# A minibinder against a bacterial MPN domain protein

Target, a bacterial MPN domain-containing protein: MNNKEISLPRKLTNQLLHLAQLSPDAEVCGLIGADNQGMPVSCYPVENSATTPENRFLLDASQQIEAMRQIRDKGETLFAIYHSHPHSPAQPSPTDIKEASYPDALHLIISLNTKGVLELRGFKIAGQSAEEVELNLIEA

Starting binder, 67 residues: QPYPPYRPYLLRKGKLRIFFPEDGYVEIPDKYGEKVLEVINKIYEKDKNKIATKEEVEKILEEIKKQ

In silico complex, binder last:
């Protein structure tokens, strides 16, 4: 049984946690690009255009298209989609699963709900289901 | 409004590890996990500018082990 562990650079992980903490009452979201070695290296924040951003996210369409263009132009690939949960656990909601785009990408969820210790979890979401992946921190 | 400092964080699946922005992690045995997080949360609720360091989390774990 293969247990795949996904490596995240500490610098990128810190950036994601920082962005989430700057928005304690509204979900943030965006895309992450990987370099030609498959290492996640670039964060592309995207405006959350959801009507109720306190518990929903919707990637702004024009910014999502622009981020995907930048990923392609830099020779990157889409590594992950991220969003934050200001007041809920780092688990995908039924809506997150139902509305997931990019079934081949990792979904990273940052939770601020645990107060003094933030939580970051990763999932593959496809076919109306989610499978959690193990994350590890590396010094890159 | 002041910017919150970076807080420690955990990556979930498997063992409980609490990571720090500049300084590694502390691995917490499963049987102590909830107590360690409860203590860290109480510290944060008392003073939102006081962020537990790696050394403080290690001390918390050792104190809980003595109980």
């Amino acid at each position: 049984m293969n247990n795949k562990e996904i490596s995240l650079p500490r610098k990128l992980t810190n950036q994601l946690l920082h962005l989430a903490q700057l928005s304690p009452d509204a979900e943030v979201c965006g895309l992450i690009g990987a370099d030609n070695q498959g290492m996640p290296v670039s964060c592309y924040p995207v405006e959350n255009s959801a009507t109720t951003p306190e518990n929903r996210f919707l990637l702004d369409a024009s910014q999502q298209i622009e981020a995907m263009r930048q990923i392609r132009d830099k020779g990157e690939t889409l590594f992950a989609i991220y969003h934050s949960h200001p007041h809920s656990p780092a688990q995908p909601s039924p809506t997150d699963i139902k509305e997931a785009s990019y079934p081949d990408a990792l979904h990273l969820i940052i939770s601020l709900n645990t107060k003094g210790v933030l939580e970051l979890r990763g999932f593959k979401i496809a076919g109306q289901s989610a499978e959690e992946v193990e994350l590890n921190l590396i010094e890159a | 409004q002041p910017y919150p400092p970076y807080r420690p964080y955990l990556l979930r699946k498997g063992k409980l590890r609490i990571f720090f922005p500049e300084d590694g992690y502390v691995e917490i045995p499963d049987k102590y996990g909830e107590k360690v997080l409860e203590v860290i949360n109480k510290i944060y609720e008392k003073d939102k500018n006081k962020i537990a360091t790696k050394e403080e989390v290690e001390k918390i774990l050792e104190e809980i082990k003595k109980q």

The binder's first strand pairs with the target's strand at Leu118 and Leu120. On one side lies a target helix bearing Asn14, Leu17, His18 and Gln21, next to the binder's N-terminal loop. The target's loop around Lys115, Gly116 and Val117 meets the binder's first helix.

All structures and binding effects here are computed, not measured. Each mutant is compared with the template, the best design so far.

## The loops and the paired strand

P8I replaces binder Pro8, whose backbone hydrogen-bonds to that of target Leu118. With this change, the binder is predicted to bind about as well as before. Ile8 keeps the bond and adds contact with target Val117, to no evident benefit, so the template stays.

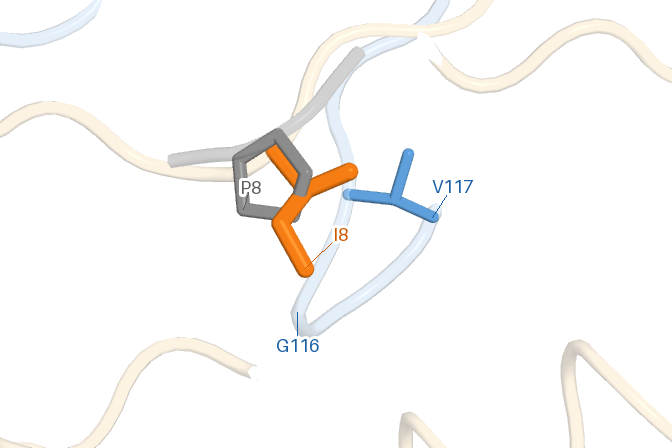
P8I beside target Gly116 and Val117, with the old side chain gray, the new one orange and target residues blue. Throughout, dashed lines are the polar contacts of just the one model drawn; a bond that most other predictions lack is treated as absent in the text.

R7W and Y44Q come together. Binder Arg7 hydrogen-bonds to target Gln21 and lies against Leu118, while binder Tyr44 rests on target Lys115 and Gly116. The pair seems inconsequential for predicted binding and is not kept. Trp7 only grazes target residues 116–118, and Gln44 retains Gly116, so neither original side chain appears essential in this template.

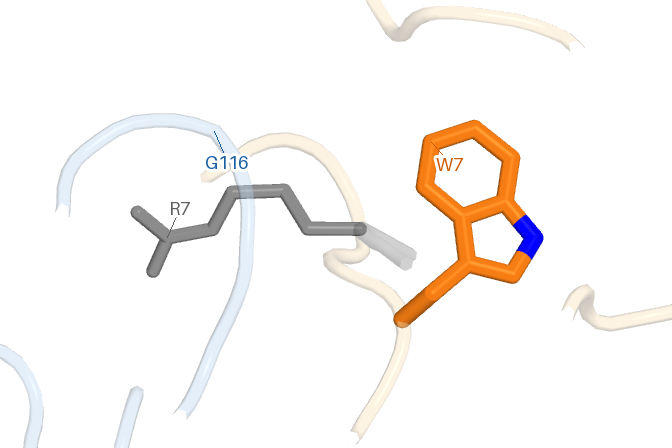
R7W near target Gly116, with the old binder laid onto the new pose.

E22D shortens a binder loop residue with no lasting target contact. In silico, it should not alter affinity, and the template stays. Asp22 also remains off the target, and contact shifts elsewhere have no apparent net effect.

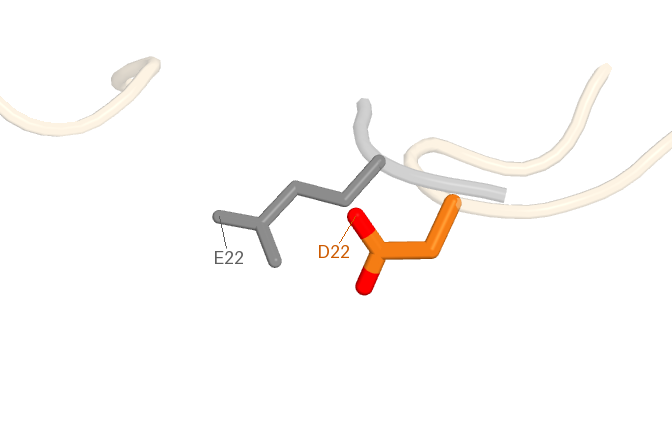
E22D, with no target residue close enough to draw.

R12H replaces the binder strand's Arg12, which forms a salt bridge with target Glu119 and touches Arg121. Predicted binding is on par with the template, which is retained. His12 hydrogen-bonds to target Glu5 and Glu134 instead, perhaps offsetting the lost bridge.

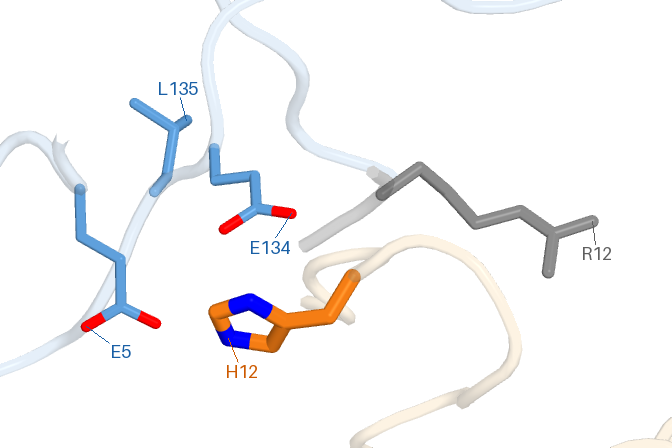
R12H with target Glu5, Glu134 and Leu135, the old binder laid onto the new pose.

Y9F and L10I alter neighbors in the same strand. Tyr9 sits among target Thr13, Leu17, Leu118 and Leu137, and Leu10 touches target Val117 and Glu119 while its backbone pairs with Leu118 and Leu120. The binder ends up with better predicted binding, and this mutant becomes the template. The contacts are unchanged and do not explain the gain. Losing a hydroxyl may suit the largely nonpolar pocket, and β-branched isoleucine favors strands, but neither change can be credited alone.

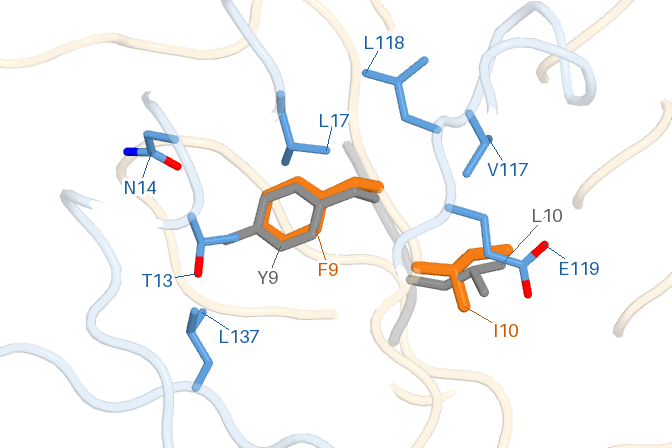
Y9F and L10I among target Thr13, Leu17, Val117, Leu118, Glu119 and Leu137.

## The N-terminal loop and the target helix

P5L replaces binder Pro5, which only brushes target Gln21. It seems favorable to modelled binding and joins the template. Leu5 lies against target Asn14, Leu17 and His18. Binder Tyr3 now reaches Asn14, and the backbones of binder Pro4 and Tyr6 bond to His18 and Gln21 respectively, although Arg7 loses its Gln21 bond. The larger nonpolar side chain probably anchors the loop along the helix.

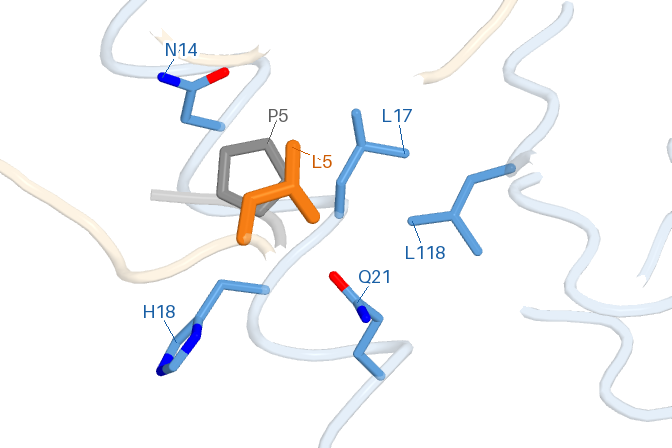
P5L with target Asn14, Leu17, His18 and Gln21.

Y6Q changes binder Tyr6, whose backbone hydrogen-bonds to target Gln21. In silico, it should raise affinity greatly, and it is carried forward. Gln6 keeps that bond and also nestles against Gln21. New hydrogen bonds link binder Pro4 to target Gln21, binder Arg7 to the Leu112 backbone, and the binder Arg12 backbone to Leu120, while binder Arg12 and Lys13 lose some contacts with target glutamates. The slimmer side chain may let the whole segment seat better.

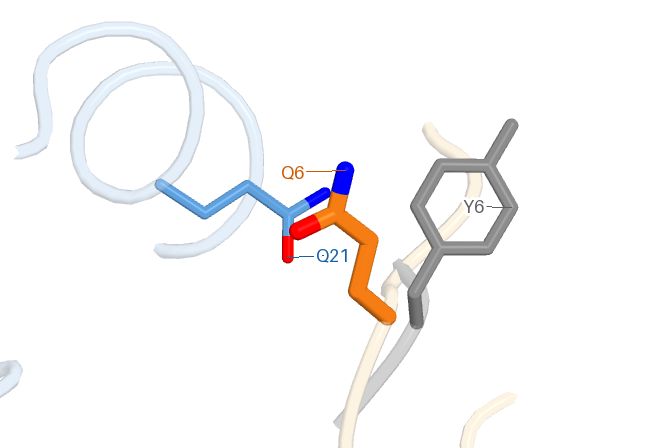
Y6Q beside target Gln21.

Y3Q is paired with N41S. Binder Tyr3 spans target Lys11, Asn14, Gln15 and His18, while Asn41, in the binder's first helix, touches target Lys115 and bonds to the Gly116 backbone. Predicted binding is far worse than the template's. Gln3 merely skims His18, Ser41 loses the Gly116 bond, and binder Pro4 loses its bonds to the helix. Either change could be responsible.

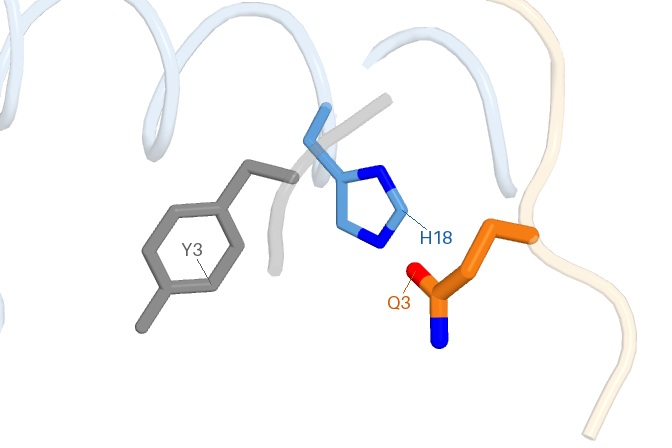
Y3Q near target His18, with the old binder laid onto the new pose.

## The strand and the loop leading into it

P2E and L11F alter binder Pro2, which has no stable contact, and Leu11, which rests on target Leu120, Leu135, Asn136 and Leu137. The binder is expected to end up binding about as well as before, so neither is kept. Glu2 forms a salt bridge with target Lys11 and Phe11 adds target Thr13, but binder Arg12 loses its backbone bond to Leu120. Gains and losses may cancel.

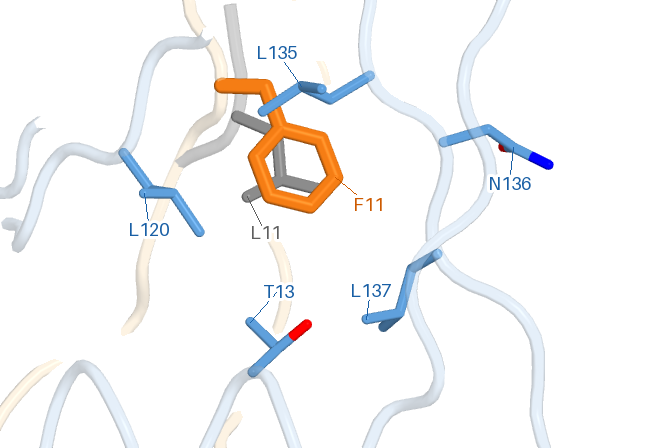
L11F among target Thr13, Leu120, Leu135, Asn136 and Leu137.

R7W now comes alone. In this template, binder Arg7 hydrogen-bonds to the backbone of target Leu112 and Lys115 and lies along residues 116–118. The change seems strongly unfavorable to predicted binding. Trp7 touches target Gln21, Gly116 and Leu118 without making those bonds. Arg7 lacked them in the starting design, which may explain why tryptophan was tolerated there.

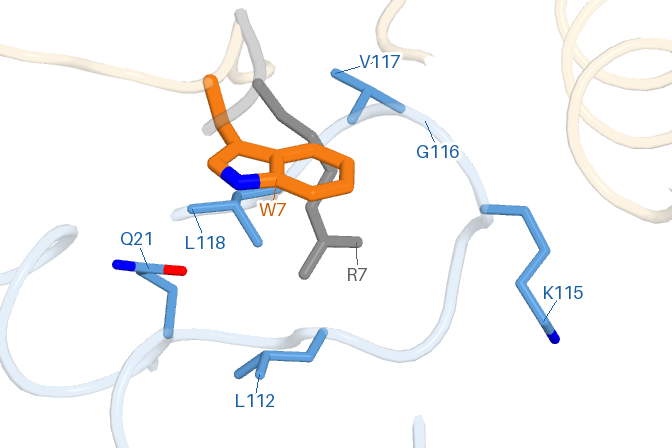
R7W with target Gln21, Leu112, Lys115, Gly116 and Leu118.

R7L replaces the same arginine, and I10M changes the binder strand residue lying on target Val117 and Glu119. In silico, the pair should lower affinity sharply. Met10 preserves the strand pairing and adds target Thr114, whereas Leu7 cannot hydrogen-bond to the target loop. Losing arginine is a plausible cause, though methionine may contribute.

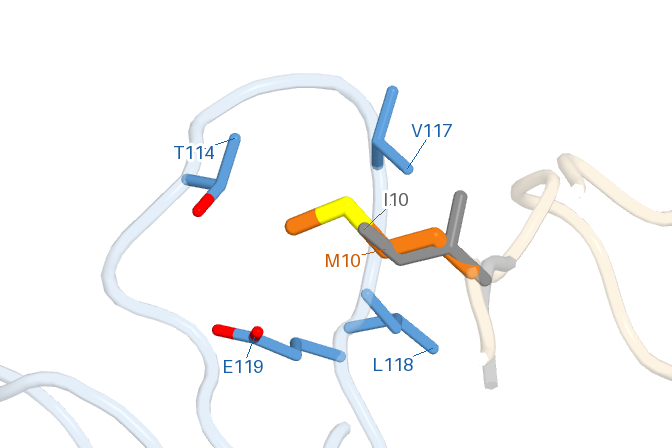
I10M beside target Thr114, Val117, Leu118 and Glu119.

P8I returns on the current template, where binder Pro8 still pairs with target Leu118. Computed binding is far worse than the template's. Ile8 loses that backbone bond and only grazes Val117 and Leu118, and binder Arg7 lets go of target Leu112. Proline's rigidity may matter more now that the loop is seated differently.

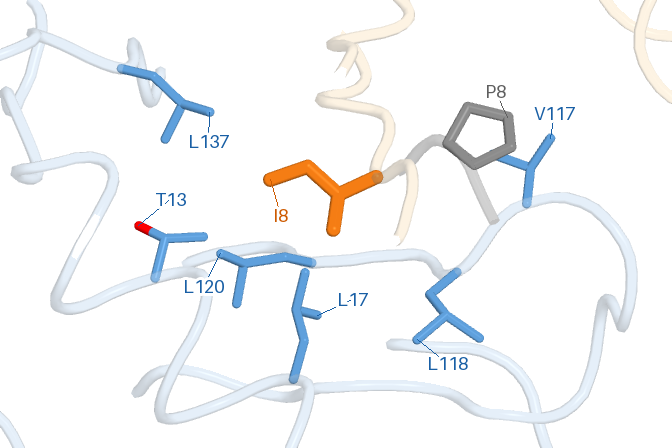
P8I with target Leu17, Val117, Leu118 and Leu120, the old binder laid onto the new pose.

F9W enlarges binder Phe9 in the pocket of target Thr13, Leu17, Leu118 and Leu137. The binder ends up with weaker predicted binding. Trp9 touches the same residues, but binder Tyr3 loses target Lys11 and binder Pro4 loses His18. The bulkier ring may displace the neighboring loop.

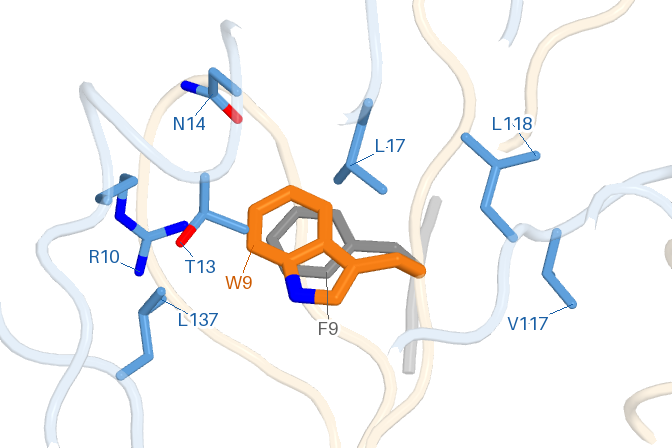
F9W among target Thr13, Leu17, Leu118 and Leu137.

L11V shortens binder Leu11, which meets target Leu120 and residues 135–137. It seems highly unfavorable to modelled binding. Val11 keeps the leucine contacts but loses Asn136, and the binder's N-terminal loop sheds some helix contacts. Since phenylalanine was tolerated alongside P2E, valine is probably too short to fill this patch.

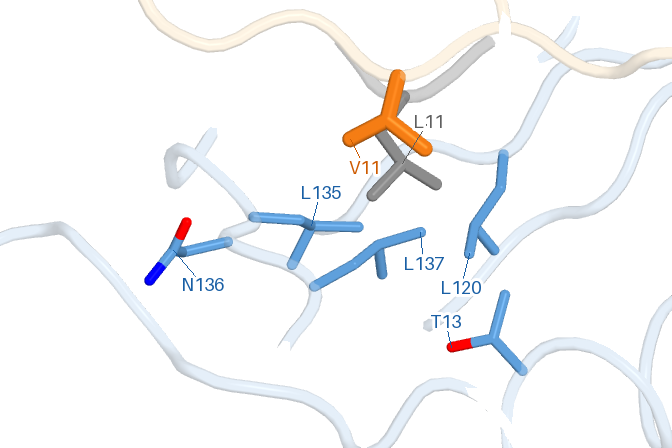
L11V with target Leu120, Leu135, Asn136 and Leu137.

P8K puts lysine in place of binder Pro8, the backbone partner of target Leu118. In silico, it should lower affinity greatly. The complex cannot be modelled reliably, so no contacts explain the result, though it fits a need for proline in this template.

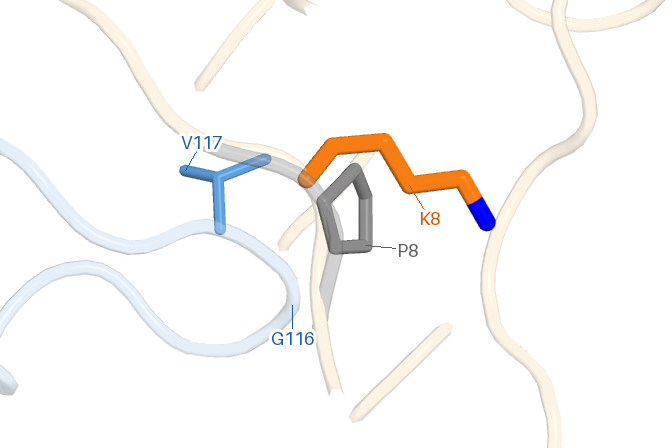
P8K near target Gly116 and Val117.

## The target loop and the binder helices

R7W is combined with E55K. Binder Arg7 bonds to the target loop's backbone, while Glu55, in the binder's second helix, makes no regular contact. Predicted binding is worse than the template's. Trp7 lies along target Leu112 and residues 115–118 without arginine's hydrogen bonds, the likely cost. Lys55 stays off the target, so it is unclear why the drop is smaller than with R7W alone.

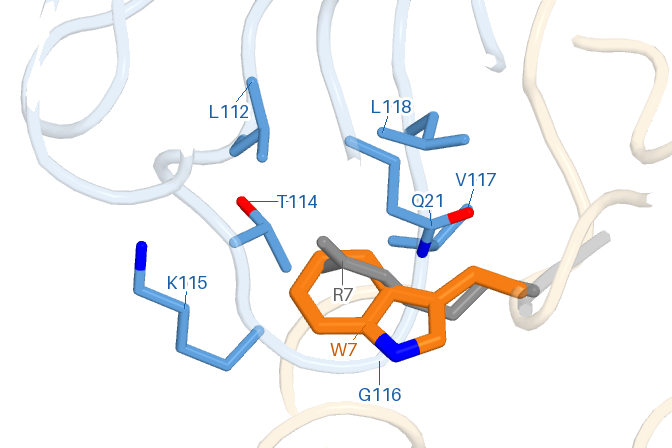
R7W with target Leu112, Lys115, Gly116, Val117 and Leu118.

E45D shortens Glu45, a residue of the binder's first helix in glancing contact with target Lys115. The binder ends up with far worse predicted binding. Asp45 has no persistent contact, and binder Tyr3 and Pro4 lose contacts on the target helix. Aspartate's lower helix propensity may contribute, but the local contacts do not explain so large an effect.

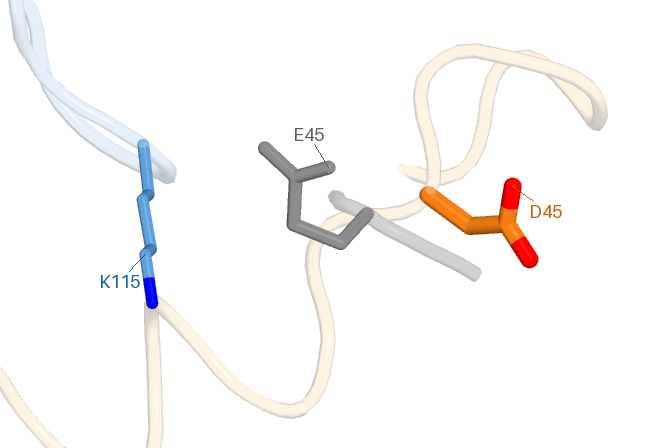
E45D near target Lys115.

E45P replaces the same glutamate beside target Lys115. It seems strongly unfavorable to predicted binding. Pro45 touches target Lys115 and Gly116, yet binder Tyr3 and Pro4 again lose contacts. Proline also suits helices poorly, so a disturbed binder helix could underlie both results at this position.

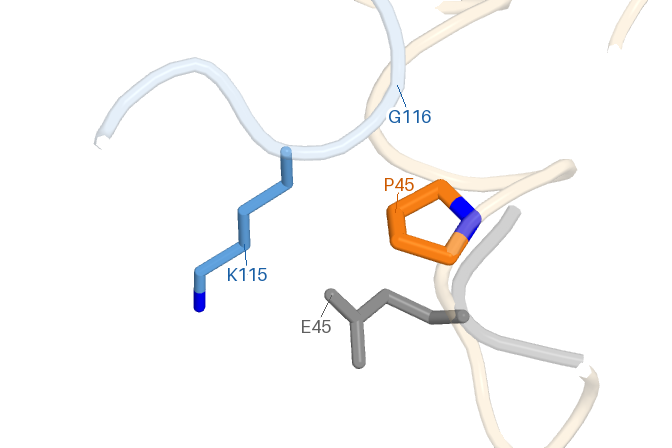
E45P beside target Lys115 and Gly116.

## The whole interface

The best design carries P5L, Y6Q, Y9F and L10I. It is predicted to bind far better than the start, with a confidently modelled interface.

Final binder: QPYPLQRPFILRKGKLRIFFPEDGYVEIPDKYGEKVLEVINKIYEKDKNKIATKEEVEKILEEIKKQ

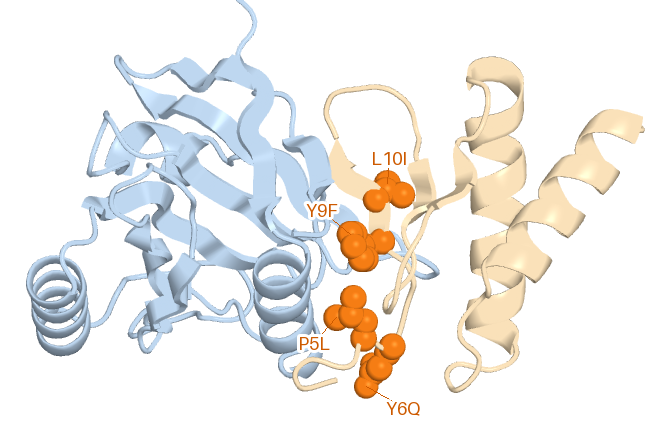
The final complex, with the target pale blue, the binder pale orange and side chains that differ from the start as orange spheres.

The predictions favor a binder strand paired with target Leu118 and Leu120 and carrying well-fitted nonpolar side chains: phenylalanine at 9 together with isoleucine at 10, and at least leucine's reach at 11. Along the target helix, they favor binder Leu5 and Gln6. With that loop seated, they prefer arginine at 7 to hydrogen-bond to the target loop's backbone, and proline at 8 to lead into the strand. Binder Tyr3 and Asn41 are best retained, though they were only changed together.

They argue against tryptophan at 9, valine at 11, replacing Arg7 or Pro8 in the seated loop, and poor helix formers at 45. Added contacts alone do not ensure a predicted gain, and a change tolerated in one template can be costly in a later one.